The target was a UspA domain-containing protein.

Target sequence: MSASIIVGLDGSEASGRAADAAADAARRHDLRLVLACVVPWSPYSFSTAEENERRTIDKEREARSARERVLDPALARLSAAGDLQIDGVVRHGHPAETLVSLAREHDAAWITVGRIGQSRVRTLLFGSTPSSLIQLSPVPVLVVP

Starting minibinder sequence: MELYLNLDDGAQFTLTIDDDGNVTIHAKYKDGTTKHYSLDDDDDDDDDDPDIKEAKSFIKLII

Computed backbone of the complex, before any changes:
Amino acid sequence: MSASIIVGLDGSEASGRAADAAADAARRHDLRLVLACVVPWSPYSFSTAEENERRTIDKEREARSARERVLDPALARLSAAGDLQIDGVVRHGHPAETLVSLAREHDAAWITVGRIGQSRVRTLLFGSTPSSLIQLSPVPVLVVP
Amino acid sequence: MELYLNLDDGAQFTLTIDDDGNVTIHAKYKDGTTKHYSLDDDDDDDDDDPDIKEAKSFIKLII
């Protein structure tokens, strides 16, 4: 099975340029591309039953929004030529830790992200902590401006 | 573009790739020592360093 490249998407133009760069490399070297949207999430904190129900609804709504607004358009755009093995995933969690986990799961050759400071999208907050990704990643991290 | 590598010996390399494709490596070693390498198409730099050789292989994949 071919090694992969993980791309962190957050809806910013920089993350889109990061995906383009990773796709070009994947085509040249016959690598699989995995697009990942990470919705920041704390999976704990007990509160009232009403608060927990609202958190669950918000979690599902945020994941659906990330898939519809960010992931699916990127997949459609990058799949158009039909010459690329590409998948997309939406995850909840800490962005840097989640991207590292995906890199291990997919046997990634490296992780690609856009330069931080570009996005204020509430449902996708990745890109604000690339220093954590750089410190944690067991594989190279490519940052695309 | 910048490429960040965490090496097994505790060194961290930052590779800067400019718009013309020129690559500079900023190596920071565990003891706090830093070194800079300029990677043009020449192989005149010290290529015996396994860390530099690994960095070059990733540059070829990305560029």

All structures and binding effects described here were predicted by a model, and experiments might show something different.

In round 1, with Q12→K/K28→D/I63→Q, predicted binding to the target got better. Binder positions 12 and 28 had no lasting contact with the target before or after, while position 63 gave up a backbone hydrogen bond to target R28 and merely grazed it. The contacts did not explain the gain. This variant became the template, the best design so far and the basis for further replacements.

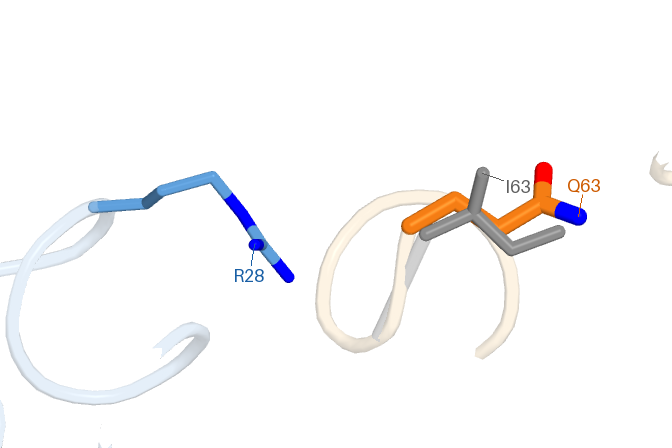
I63→Q beside target R28, with the old side chain gray, the new one orange and the target blue. Each close-up shows one of several predicted models, with close polar atoms joined by dashes; the text goes by what most predictions agree on, which may be fewer bonds.

The M1→D/E2→F/N6→E variant of round 2 lost much of its predicted affinity. In the template's first strand, M1 lay against target L142, V144 and P145, E2 paired backbones with target V143, and N6 hydrogen-bonded to the backbone of target I134 and S137. The variant could not be placed reliably. Carboxylates may have suited neither the nonpolar patch nor the backbone that the asparagine had bonded to.

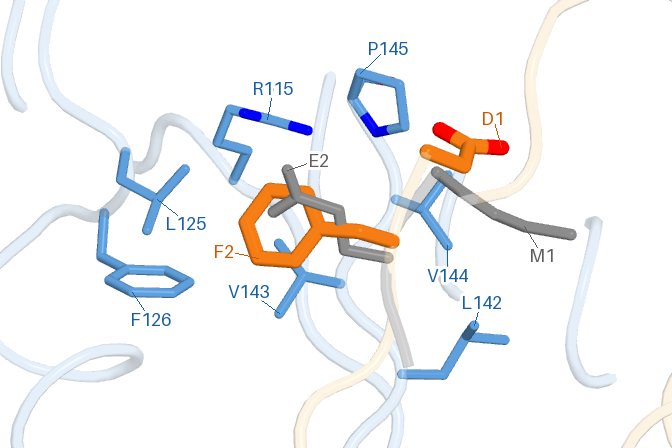
E2→F and M1→D laid onto the earlier pose, near target R115, L142, V143, V144 and P145.

In round 3, the Y4→F/N6→F variant was predicted to engage the target far less strongly than the template did. The binder's strand slid along the target: F6 took over Y4's backbone pairing with target V141, F4 took over E2's with target V143, and M1 left target L142 and V144. New nonpolar contacts formed, but apparently did not make up for the original alignment.

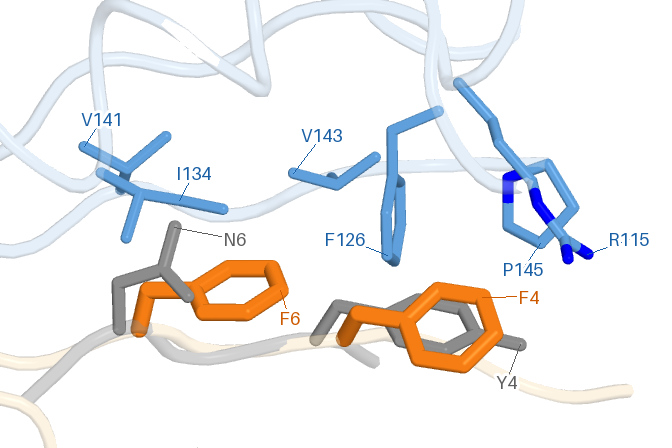
Y4→F/N6→F near target F126, I134, V141 and V143, with the old binder laid onto the new pose.

When it came to E2→D/N6→W in round 4, modelled binding got much worse. The strand slipped again. Binder W6 settled against target F126, P130, I134 and V143, while binder D2 only brushed target P145. Both aromatic replacements at position 6 had thus accompanied the same shift, suggesting that a ring there competed for the site normally held by binder Y4.

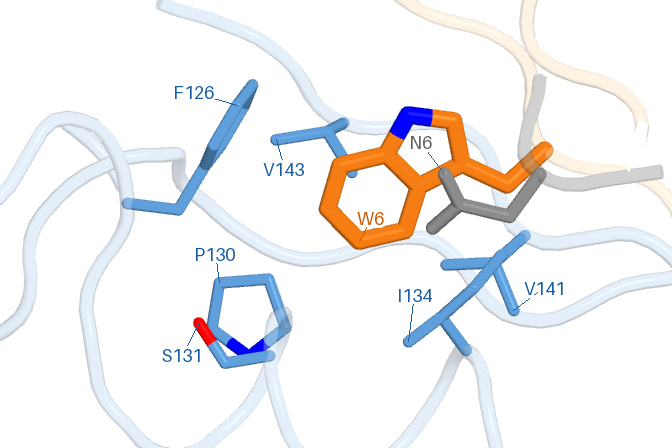
N6→W near target F126, P130, I134 and V143, with the old binder laid onto the new pose.

The I62→V/Q63→V variant of round 5 suffered a large loss of computed affinity and had no dependable bound position. In the template's helix, I62 had rested on target W110 and L142 and made a backbone hydrogen bond to target R28. Valine, one carbon smaller, may have filled that hydrophobic space less well, although the two replacements were not separated.

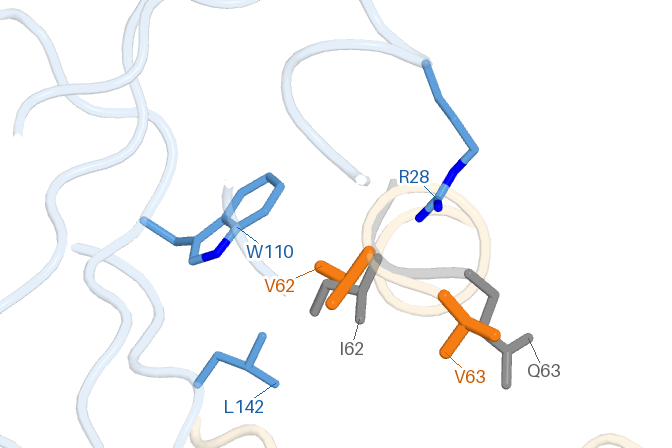
I62→V/Q63→V with target R28, W110 and L142.

In round 6, the L3→I/F58→Y/I62→V variant was expected to bind far more weakly than the template, and its placement was uncertain. Binder L3, F58 and I62 had together covered target P140, L142 and W110. Each replacement was chemically conservative, but altered branching, an added hydroxyl and a shorter side chain may jointly have spoiled the fit.

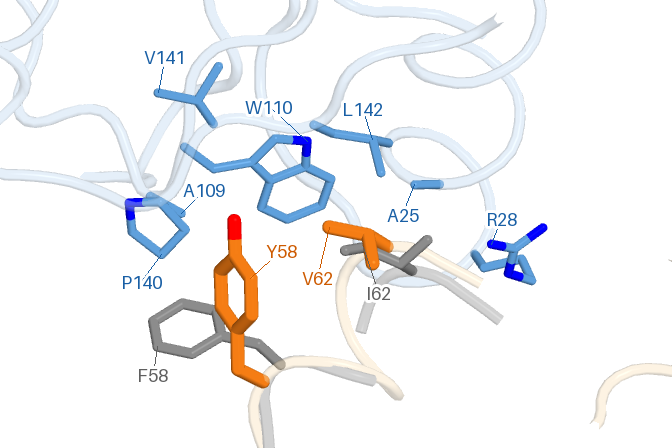
I62→V and F58→Y laid onto the earlier pose, near target R28, W110, P140 and L142.

With E2→W/L5→F in round 7, predicted binding fell sharply. Binder W2 kept the backbone pairing with target V143 and spread over target R115, F126 and P145, while F5 sat on target P140 as L5 had. The contacts offered no clear cause, and a broader footprint did not make a better design.

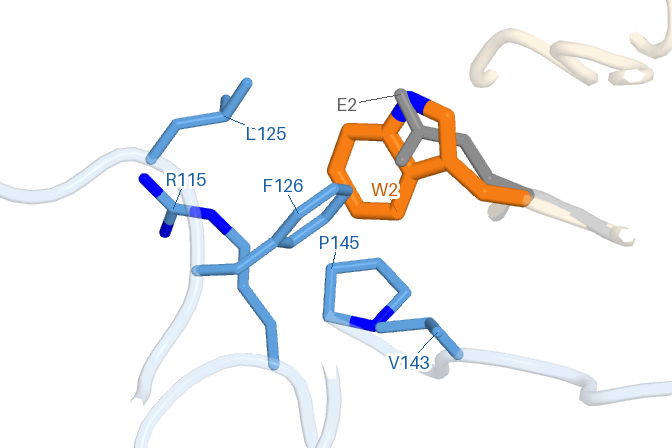
E2→W among target R115, L125, F126, V143 and P145.

The A11→S/F58→Y/I62→V variant of round 8 lost predicted affinity. Binder position 11 still had no settled contact, Y58 still met target P140, and V62 retained target R28, W110 and L142. With the partners unchanged, the cost may have lain in a more polar ring or looser packing on this hydrophobic surface.

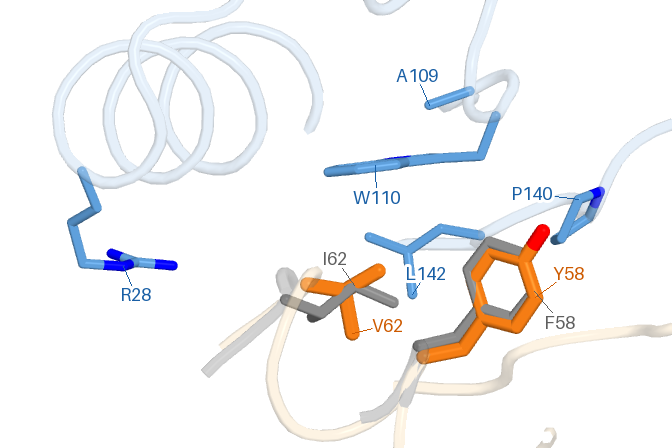
I62→V and F58→Y with target R28, A109, W110, P140 and L142.

In round 9, the L7→F/S57→R variant engaged the target more strongly in the model than the template did. Neither position held a steady target contact before or after, but binder F58 now reached target W110 as well as P140. The effect may therefore have been indirect, through the seating of the helix. Both replacements were carried forward in the new template.

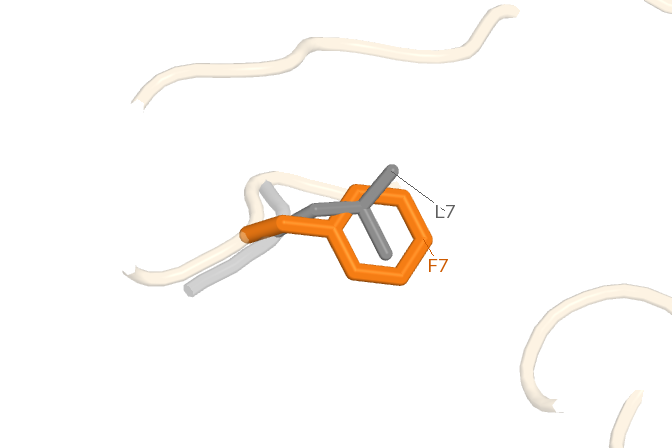
L7→F, with no target residue near enough to be drawn.

As for K60→R/Q63→V in round 10, computed binding stayed about where it was. Either basic side chain at binder position 60 only skimmed target H29. Position 63 lost the backbone hydrogen bond it made to target R28 in this template, while binder L61 gained such a bond, possibly in compensation. The template was retained.

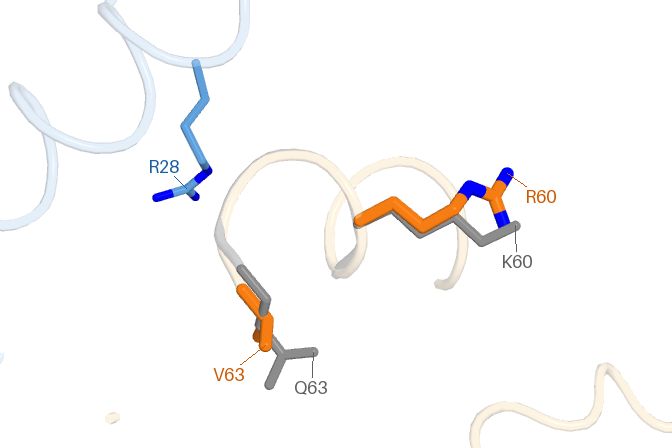
Q63→V and K60→R with target R28.

The L5→A/N6→E variant of round 11 lost a great deal of modelled affinity, and no trustworthy complex emerged. Alanine removed most of the side chain that had covered target P140. Glutamate, unlike binder N6, could not donate a hydrogen bond to the backbone of target I134. Either change could have loosened the strand.

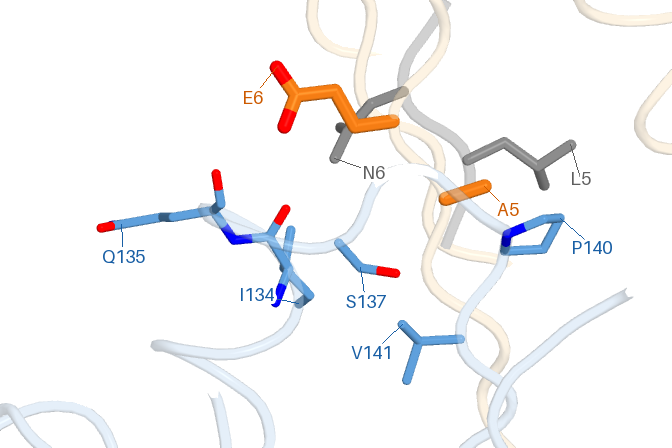
N6→E and L5→A with target I134, Q135, S137, P140 and V141.

In round 12, the I52→L/F58→R/I62→V variant was predicted to hold the target much less firmly than the template did, and could not be positioned with confidence. Binder I52 had made no regular contact, but F58 had lain on target W110 and P140. A charge on that nonpolar patch was a plausible liability, as was the shortening of binder I62.

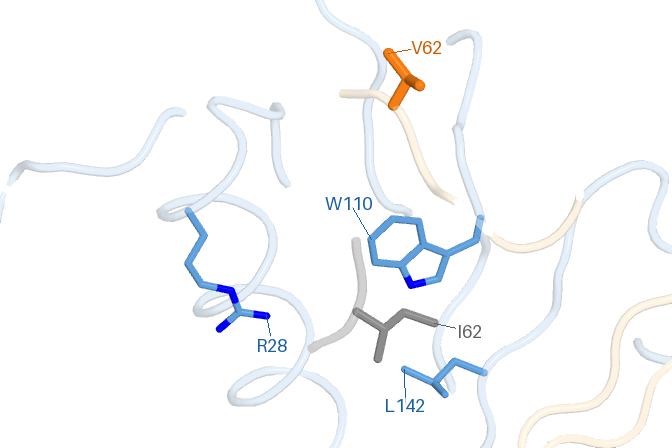
I62→V laid onto the earlier pose, beside target R28, W110 and L142.

With K53→R/Q63→V in round 13, predicted binding was essentially unchanged, and the template stood. Binder position 53 had no stable target partner, and V63 again lost the backbone bond to target R28. Valine had now been tolerated twice at 63, which pointed to I62→V as the likelier source of the loss in round 5.

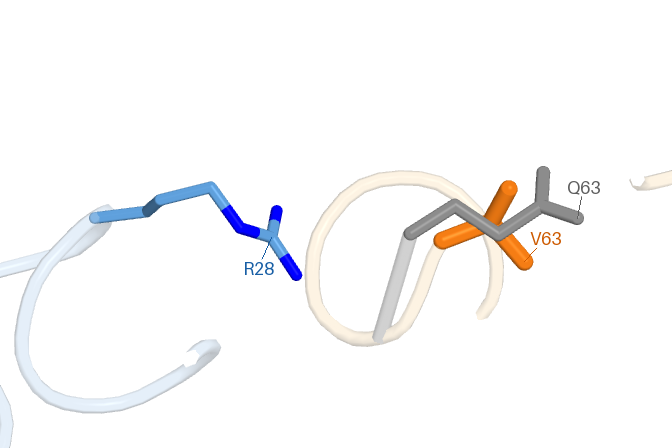
Q63→V beside target R28.

The L5→I/F58→L variant of round 14 gained predicted affinity and became the template. Both new side chains stayed on target P140, although position 58 let go of target W110. Elsewhere, binder N6 regained its hydrogen bond to the backbone of target S137, and binder K12 formed one to the backbone of target Q135. The aliphatic pair perhaps fitted around the proline in a way that brought these polar groups into reach, but neither replacement could be credited alone.

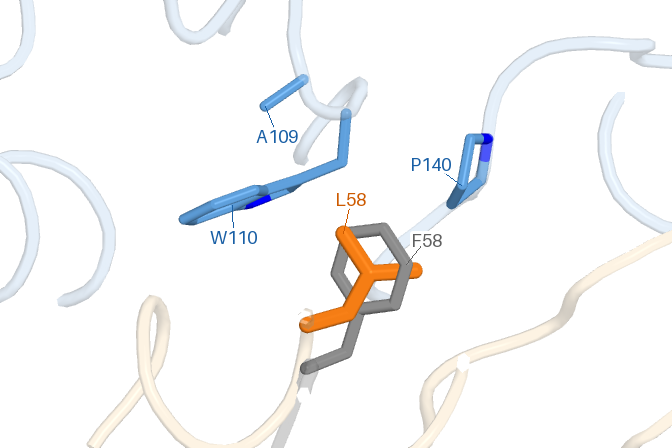
F58→L with target A109, W110 and P140.

In round 15, the M1→I/E2→Y/K60→Q variant was computed to engage the target far less strongly than the template did. Binder I1 kept target L142 but lost V144. Binder Y2 preserved the backbone pairing and touched target P145, but gave up the salt bridge that E2 made with target R115 in this template. Position 60 kept its backbone bond to target H29, while binder K12 lost target Q135. The changes at the start of the strand seemed the likelier cause.

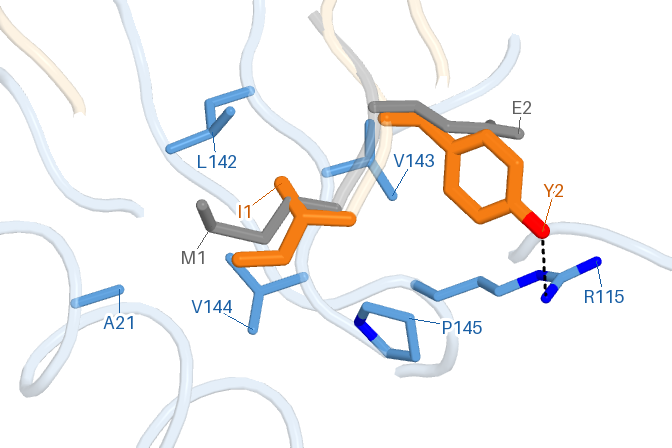
E2→Y and M1→I near target R115, L142, V143, V144 and P145.

When it came to L3→V/Y4→F/Q63→D in round 16, modelled binding got worse. Binder F4 and D63 kept their predecessors' contacts, but V3 scarcely reached target P140 and L142, where leucine had packed. Binder I62 also lost target L142, and binder K12 lost target Q135. This suggested that valine was too short for position 3.

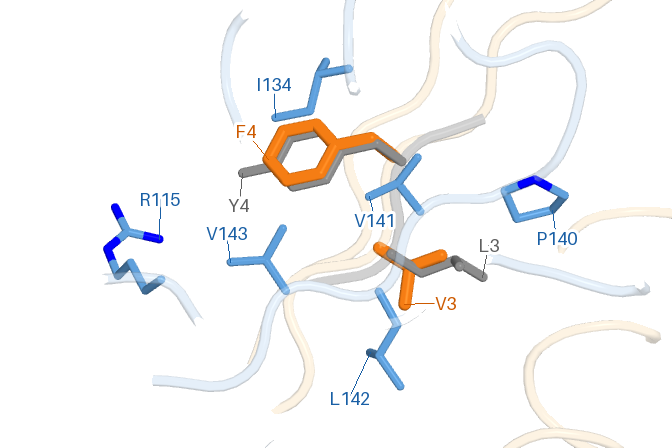
Y4→F and L3→V near target I134, P140, V141, L142 and V143.

The L3→F/L58→V/L61→G variant of round 17 showed a steep drop in predicted affinity, with no convincing bound arrangement. The template's leucines had covered target P140, L142, H29 and W110. Phenylalanine may have crowded the strand, while valine and glycine offered less packing surface and are generally poorer helix formers.

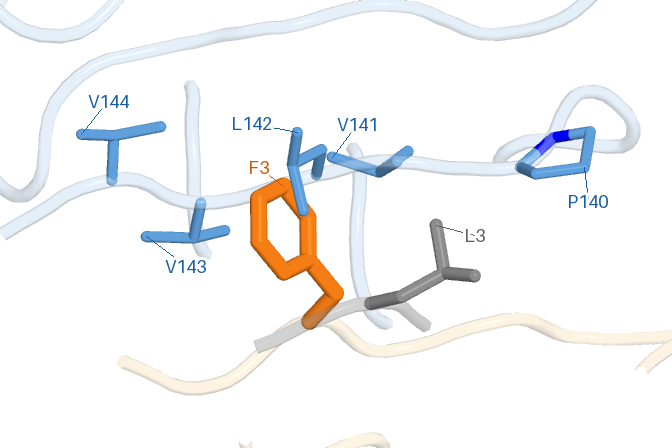
L3→F laid onto the earlier pose, along target P140 to V144.

In round 18, the L3→A/Q63→K variant was expected to engage the target less strongly than the template did. Binder K63 kept the backbone bond to target R28, but A3 lost target P140 and retained only L142. Binder L58 gained target W110, while binder K12 lost target Q135. As with valine, a small residue at position 3 probably left the interface underfilled.

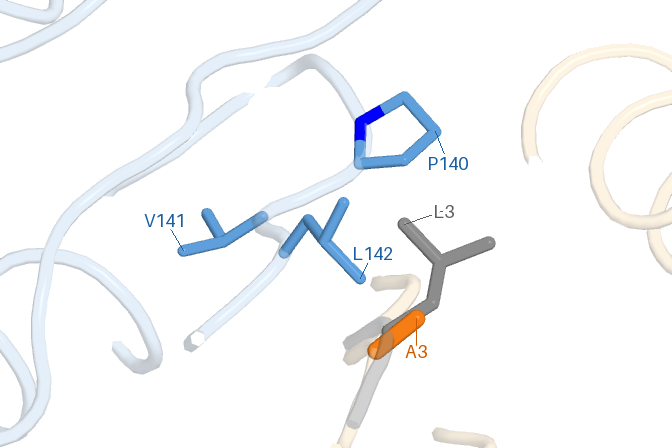
L3→A with target P140, V141 and L142.

The best design overall was the template from round 14, carrying L5→I/L7→F/Q12→K/K28→D/S57→R/F58→L/I63→Q. It was predicted to bind far better than the starting design, and its interface was modelled with confidence.

Final sequence: MELYINFDDGAKFTLTIDDDGNVTIHADYKDGTTKHYSLDDDDDDDDDDPDIKEAKRLIKLIQ

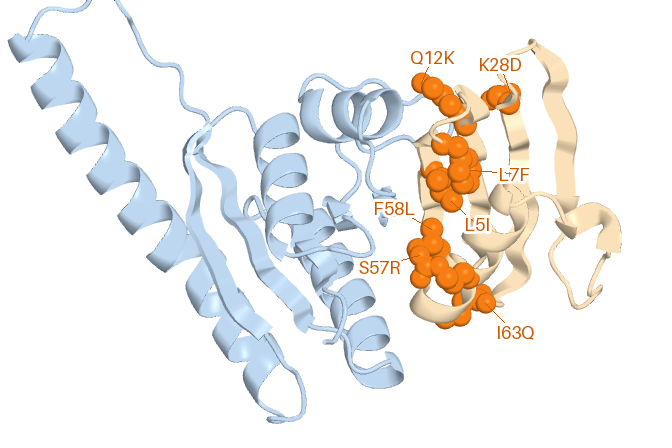
The final complex, with the target pale blue, the binder pale orange and side chains that differ from the start as orange spheres.

The predictions favored a binder whose first strand paired, through the backbones of residues 2 and 4, with target V143 and V141. Along that strand, the preferred side chains were methionine at 1 for target L142 and V144, glutamate at 2 near target R115, leucine at 3 for target P140 and L142, and an aromatic ring at 4 for target I134 and V143. Asparagine at 6 bonded to the target backbone at I134 and S137, with lysine at 12 reaching that of Q135.

The favored hydrophobic face continued onto the binder's helix: isoleucine at 5 and leucine at 58 shared target P140, leucine at 61 covered target H29 and W110, and isoleucine at 62 met target W110 and L142. Binder position 63 was more forgiving.

Since replacements always came in groups, individual liabilities remained inferences. The predictions disfavored designs that replaced binder M1 or E2, put an aromatic or acidic residue at 6, departed from leucine at 3, placed tyrosine or arginine at 58, or shortened the side chains at 5, 61 or 62.